User: The target is a cupin type-2 domain-containing protein from Streptomyces, possibly one domain of it: MYSDDVDSTLLANGTVDAGLSVRTRGRTRVALHRIDVPAGADSGWHYHPGPVIAVVASGTVTRTLADGTVQTTGAGGVIVELEGPDRVHHFHNYGPRPLTIYALYLPPADAPLFCPAPAPDQTPGPDRPDSEPGSR

The starting nanobody, numbered sequentially along its chain, is: QVQLVESGGALVQPGGSLRLSCAASGFTSSPGVMRWYRQAPGKEREWVAGMYRFFNIISYEDSVKGRFTISRDDARNTVYLQMNSLKPEDTAVYYCNVDSLREYWGQGTQVTVSS

Folding the sequences together gives this model.
């Protein structure tokens, strides 16, 4: 079957009940990721240099925050992550099926999309180096 | 219980190649961040390479770019470091590191580059 029409696809859809306000300063990079997370996979601990808005398209993500708070977000849910090294978090797919997230990143133009960070509850090891670069 | 076991370290001549392996067991989840570190005698442990699966990113320390390659075999739950064009300055104990909800380390494998 062949079609000549515009082909558009709604990738993800969600609602934020409280108002949504996101601000950046200066030159901003805008990146959109589709993230497919296999069952049992995780993100490692990290933070973002700029705000991130994510919509869960399918599956359920478990998000662990720096203070140990655990939140779950299913399909149609929206995750808003504010920037800064004090807002480290960890994503995990504890479900039996793949998780799909669409994430919009708004970092400063020369900053990476995410910065790896130590686990907040772990006693720092004597050998953890601080030289690991973030992604570009 | 979680374990990381490195292997593949050896004595090799300058210009040679080695492949290190890090076998992971006991994880209830598939780790999203997997790294290699190394520690030379009398020096602090330094980061070498990282694989950041959630974000589809691989990153290397400047002195190893183009010579070393990190990779993963999900079926074997194993991380590799392919080291090419080895130099005496690459002599070190190489450590596997996994970041999940906690950080885990292997016991290390010795690489010696010597004529």

Advisor: All structures and outcomes here are computed predictions, untested by experiment.

User: The first round makes the binder replacements F54L and L101G. F54, in CDR2, rests on target I35, V37, D42, S43 and F91. L101, in CDR3, lies against target T64 and H90, and its backbone hydrogen-bonds to W45. Does the pair improve the fit?

Advisor: Yes, predicted binding improves, making this the best design so far. L54 keeps those contacts except I35. G101 gives up side-chain packing but adds a backbone hydrogen bond to target D42, while binder G32 and S100 each lose one to it. Glycine may let the backbone settle closer, though either replacement could explain the gain.

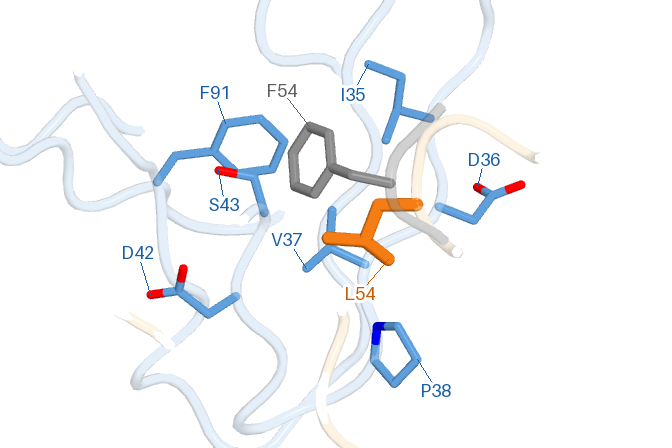
F54L near target I35, V37 and F91, with the old side chain gray, the new one orange and target residues blue. Dashes in these pictures mark polar contacts in a single prediction; a bond that most other predictions lack is treated as absent in the text.

User: Next come G32Y, L54I, I57E and R102K. G32, in CDR1, grazes target D42, I57 lies on F114 and G134, and R102 brushes Q122. Do they cost any predicted binding?

Advisor: No, the model predicts a gain, and all four carry forward. Y32 packs against target P38 and A41, I54 keeps S43 and F91, and E57 stays on F114 while hydrogen-bonding to S135. K102 remains peripheral. The added ring and hydrogen bond plausibly help, but neither is isolated.

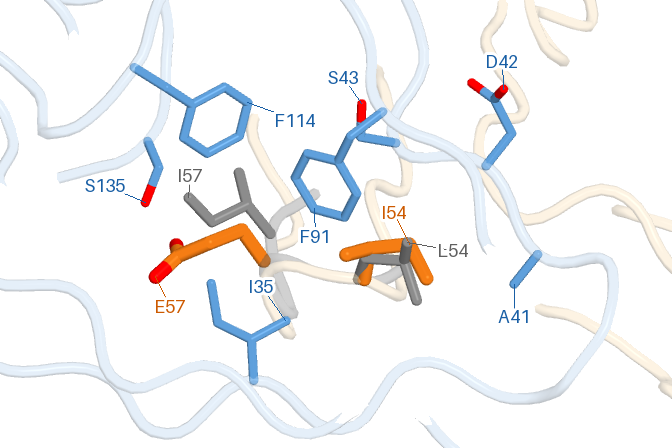
L54I and I57E with target S43, F91, F114 and S135.

User: How do Y32F, F55Y, G101R and K102G rank against the best design so far? Y32, G101 and K102 sit as described, and F55, in CDR2, nestles among target I35, S43, H46, F91 and F114.

Advisor: The existing design is predicted to bind far more strongly, and the variant has no reliable placement. A hydroxyl at 55 or a bulky arginine at 101 could crowd the interface.

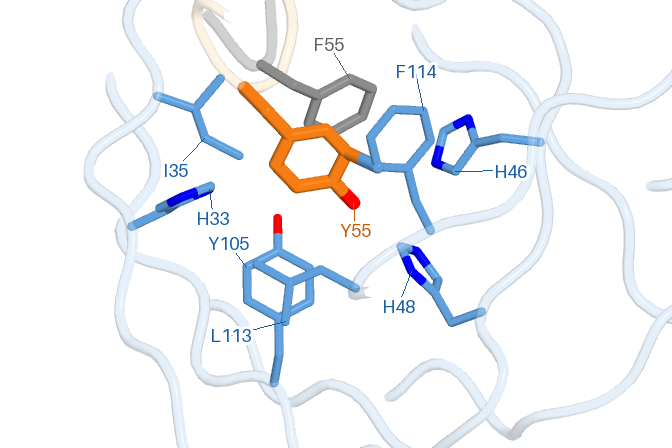
F55Y among target H33, I35, H46 and F114.

User: Do Y32D, Y52V, S59G and G101L make a better match? In CDR2, Y52 covers target F114 and P116 and hydrogen-bonds to E132, while S59 skims P133 and G134.

Advisor: No, predicted binding falls sharply, with no dependable docking. Removing two packing rings may be responsible. Leucine at 101 was accommodated in the starting design, so it is hard to blame alone.

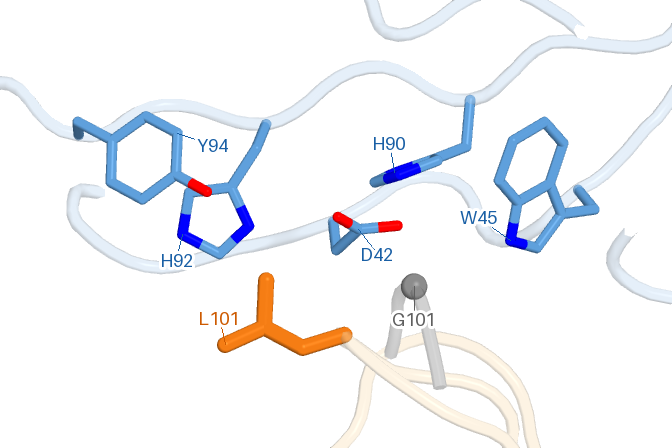
G101L laid onto the earlier pose, near target D42, W45 and H90.

User: Is there a penalty for Y32R, I54S, F55L and D99S? D99, in CDR3, lies on target G44 and hydrogen-bonds to the W45 backbone, close to the like-charged D42.

Advisor: Yes, a large predicted loss, and no convincing complex forms. Shrinking both 54 and 55 probably strips hydrophobic cover from target F91, though the other replacements may contribute.

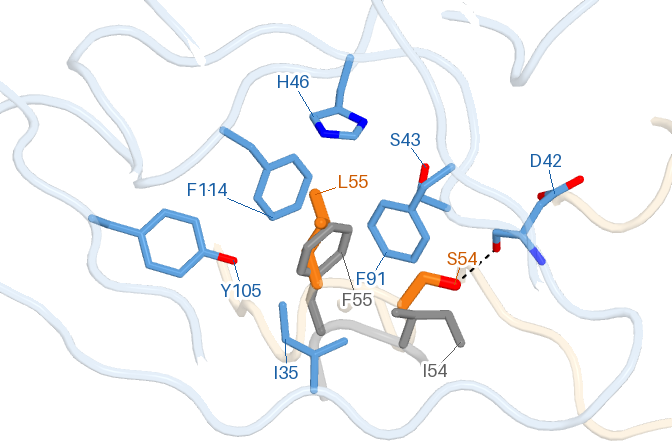
F55L and I54S near target I35, F91 and F114.

User: Which is predicted to bind better, the best design so far or one with D99Y and E103N? D99 bonds to target W45, and E103, also in CDR3, bonds to Q122 through its backbone and forms a salt bridge with R128.

Advisor: The existing design, by a wide predicted margin. The variant cannot be placed with confidence. Both carboxylates disappear, presumably taking the W45 bond and the salt bridge with them.

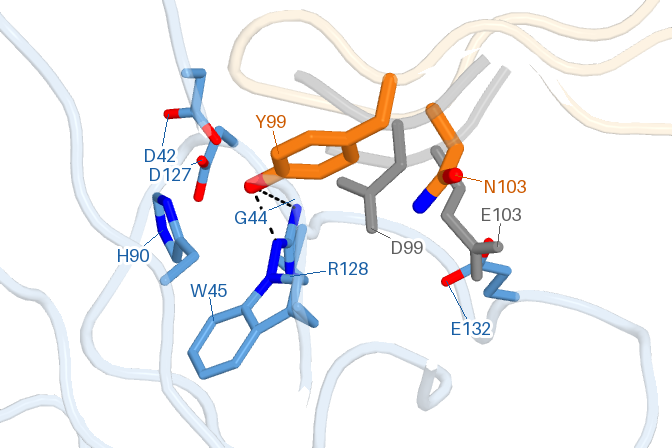
D99Y and E103N with target D42, W45 and R128.

User: Do S59G and D99E improve complementarity? S59 is marginal, and glutamate keeps the charge D99 holds beside target G44 and W45.

Advisor: No, modelled binding is much worse. The binder shifts, and E99 hydrogen-bonds to target H90 instead of W45, still beside D42. Binder R35 loses its salt bridge with target E132. The longer side chain may misalign the loop, although G59 could also matter.

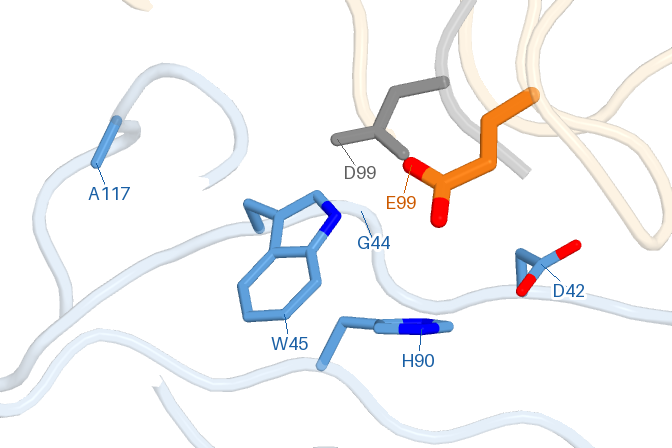
D99E near target D42, W45 and H90.

User: Does F55K alone cost anything? F55 contacts target I35, S43, H46, F91 and F114.

Advisor: Yes, predicted binding drops steeply, leaving no credible pose. This largely hydrophobic and aromatic pocket probably suits a flat ring much better than a flexible, charged chain.

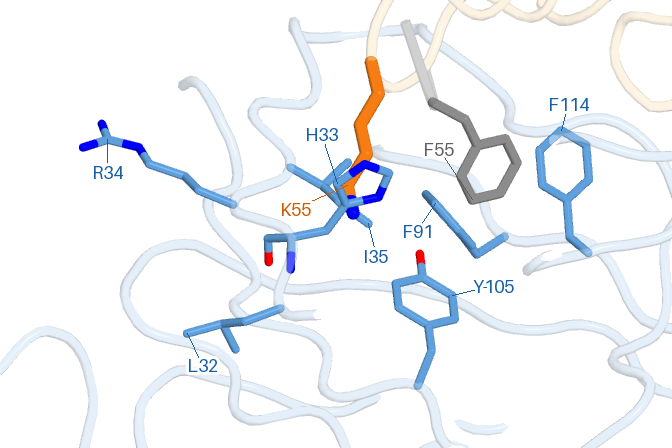
F55K laid onto the earlier pose, near target I35, F91 and F114.

User: Where would S29D, Y52R, D99P and S100A rank? S29, in CDR1, hydrogen-bonds to the target G40 backbone, Y52 covers F114 and P116, D99 bonds to W45, and S100 grazes D42.

Advisor: Far below the best design so far in predicted binding, with no settled orientation. Proline could distort CDR3 and arginine may replace the ring poorly, but the effects cannot be separated.

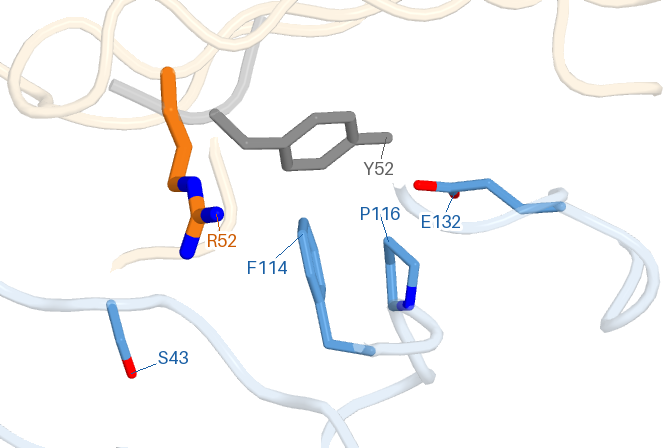
Y52R laid onto the earlier pose, near target F114, P116 and E132.

User: Does R35Q improve the fit? Binder R35, in CDR1, forms a salt bridge with target E132 and sits near the positive R128.

Advisor: Yes, predicted binding improves, and this becomes the best design so far. Q35 only brushes target P116, and the binder moves. Its framework W47 gains P116 and its I54 gains A41 and D42, while its S29 lets go of target G40 and its Y37 leaves R128 and P129. Relieved repulsion and the new packing may outweigh the lost salt bridge.

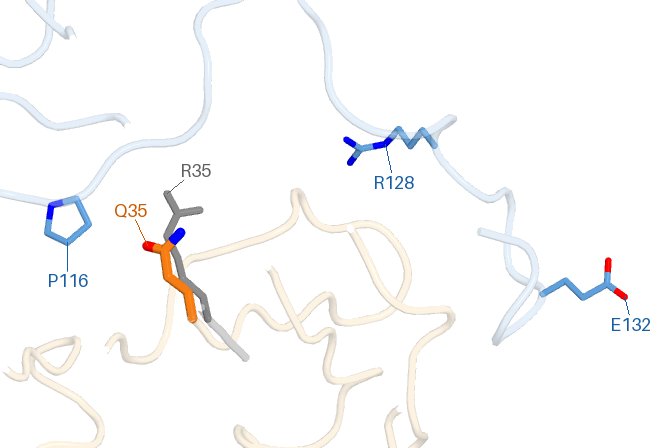
R35Q with target P116, R128 and E132.

User: Is predicted binding sacrificed with Y52L, I54Y, D99E and G101N? Y52 lies on target F114 and P116, and I54 now on V37, A41, D42 and F91. D99 bonds to W45, and the G101 backbone to D42 and W45.

Advisor: Yes, the predicted loss is large, and no trustworthy pose emerges. Enlarging three closely fitted residues may overcrowd the site.

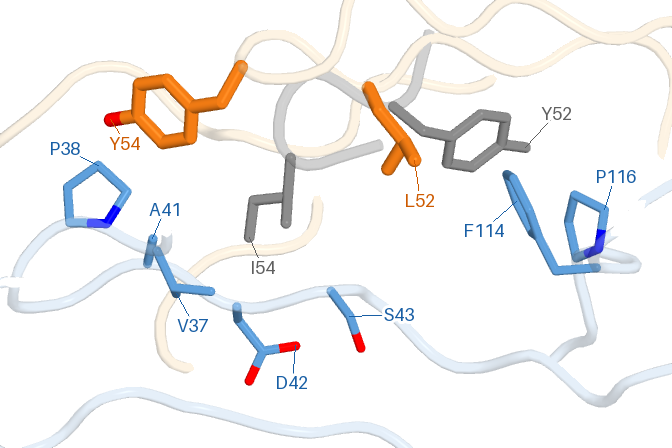
I54Y and Y52L laid onto the earlier pose, near target V37, F114 and P116.

User: How does E57V compare with the best design so far? E57, in CDR2, now rests only on target F114.

Advisor: The glutamate version is predicted to bind more strongly, though the gap is less dramatic. V57 also rests on F114, so the contacts do not explain the difference.

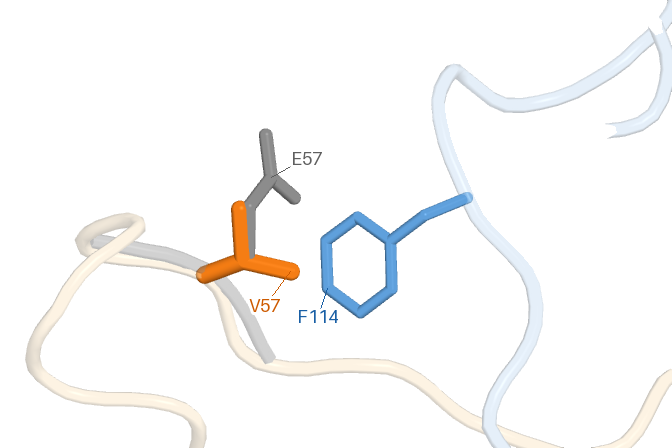
E57V beside target F114.

User: Does D99I suit the target better? D99 still bonds to the target W45 backbone, near the negative D42.

Advisor: No, computed binding is far worse, and the binder finds no clear position. Isoleucine removes the repulsion, but its side chain cannot hydrogen-bond. Since glutamate also fared badly, albeit alongside other replacements, aspartate's short polar reach may be what matters.

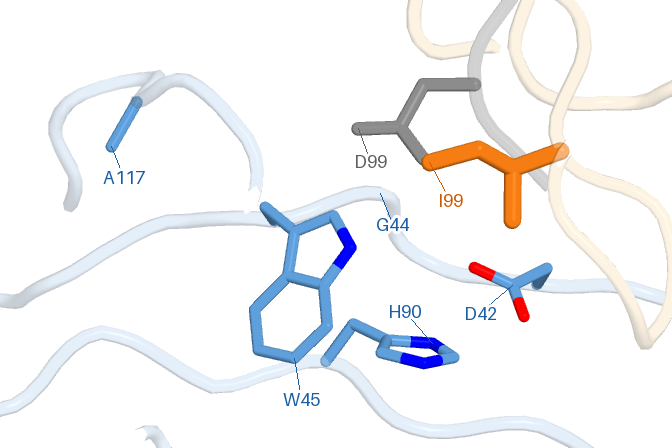
D99I near target D42, G44 and W45.

User: Do V33F and F55L carry a cost? Binder V33, in CDR1, skims target D42, S43 and G44, while the pocket around F55 now includes target H33.

Advisor: Yes, a heavy one in the prediction, with no reliable complex. Leucine may underfill the pocket, or the new ring at 33 may collide with the target loop.

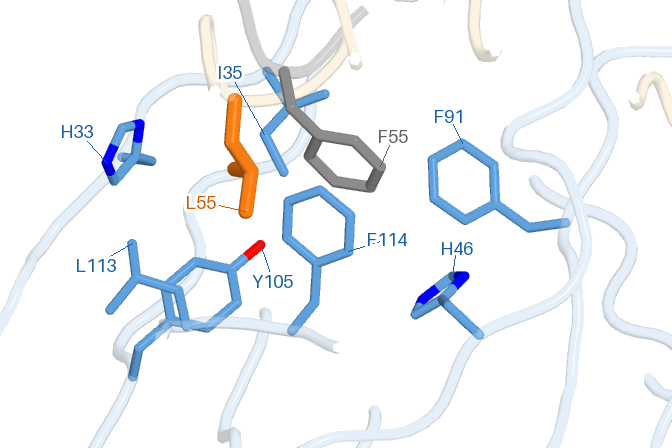
F55L among target H33, I35, F91 and F114.

User: How do Y32G, I54L, F55G and E57F rank? Y32 covers target P38 and A41, I54 meets F91, and F55 and E57 share F114.

Advisor: The best design so far is expected to bind much more strongly, and the variant's placement is unresolved. Glycine at 32 and leucine at 54 were tolerated earlier, so emptying the pocket at 55 is a likelier cause, with F57 also possible.

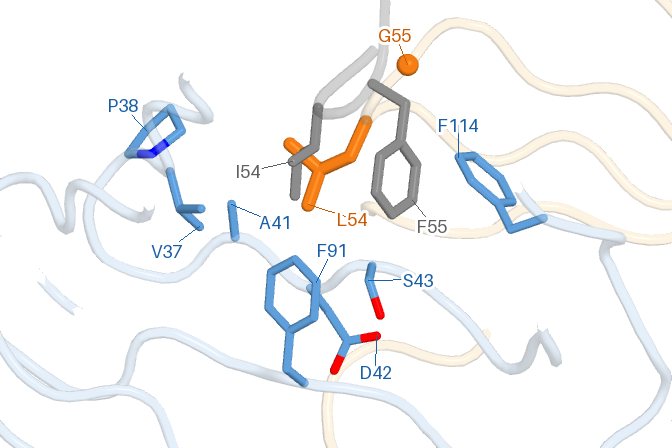
I54L and F55G near target V37, F91 and F114.

User: Do Y52F and I54Y tighten the modelled interface? Y52 rests on target F114 and P116, and I54 on V37, A41, D42 and F91.

Advisor: No, predicted binding worsens greatly. F52 keeps both contacts. Y54 hydrogen-bonds to the target D42 backbone but leaves V37 and F91, and binder F55 loses target I35. That points tentatively to Y54 trading hydrophobic packing for a less useful bond.

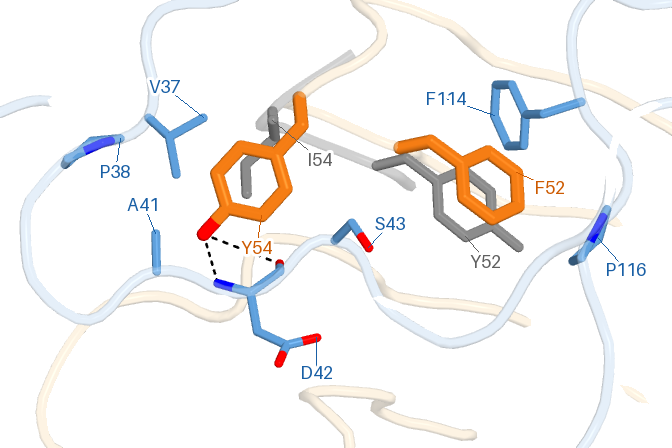
I54Y and Y52F with target V37, D42, F114 and P116.

User: Do we lose anything with V33I, F55Y, D99G and S100A? V33 and S100 both lightly touch target D42, F55 fills its pocket, and D99 bonds to W45.

Advisor: Yes, the model predicts a major loss and cannot dock the variant convincingly. Positions 55 and 99 are the main suspects, since each proved sensitive on its own.

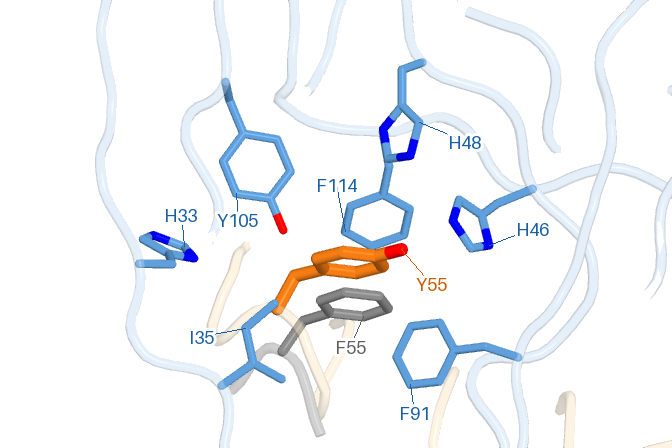
F55Y near target H33, H46 and F91.

User: Which is expected to bind more strongly, G101N or the best design so far? The G101 backbone hydrogen-bonds to target D42 and W45.

Advisor: The glycine version, by a large predicted margin. The binder shifts, N101 loses both bonds and merely grazes target D42, H92 and Y94, and binder F55 leaves target H46. A side chain here probably hinders the close backbone approach.

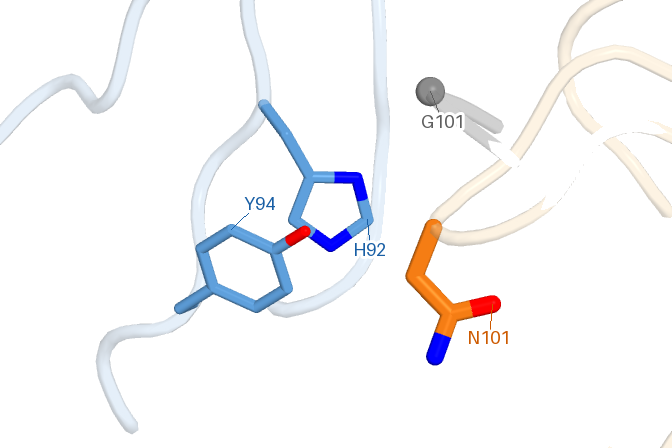
G101N with the old binder laid onto the new pose, near target H92 and Y94.

User: Which design is best overall, and what does this target want?

Advisor: The best comes from the R35Q round and also carries G32Y, F54I, I57E, L101G and R102K: QVQLVESGGALVQPGGSLRLSCAASGFTSSPYVMQWYRQAPGKEREWVAGMYRIFNEISYEDSVKGRFTISRDDARNTVYLQMNSLKPEDTAVYYCNVDSGKEYWGQGTQVTVSS

It is predicted to bind far better than the start, with moderate confidence in its interface.

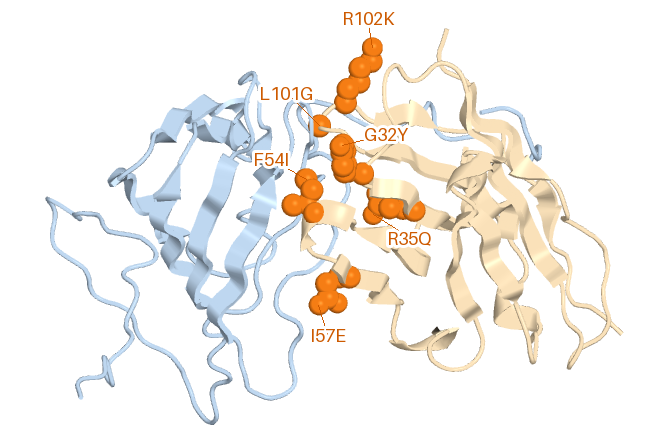
The final complex, with the target pale blue, the binder pale orange and side chains that differ from the start as orange spheres.

The predictions favor a hydrophobic CDR2, with F55 in the pocket lined by target H33, I35, H46, F91 and F114, and a compact aliphatic residue at 54 against V37 and F91. Binder Y52 covers target F114 and P116, and binder Y32 covers P38 and A41, though neither ring was changed alone. In CDR3, they favor aspartate at 99 and glycine at 101, hydrogen-bonding to target W45 and, for glycine, D42. Glutamine is preferred to arginine at binder position 35, and glutamate to valine at 57.

The clearest things to avoid are lysine at 55, isoleucine at 99 and asparagine at 101, each predicted to be very costly alone. Tyrosine at 54 also looks unfavorable, and every variant that altered F55 or D99 fared far worse in the predictions.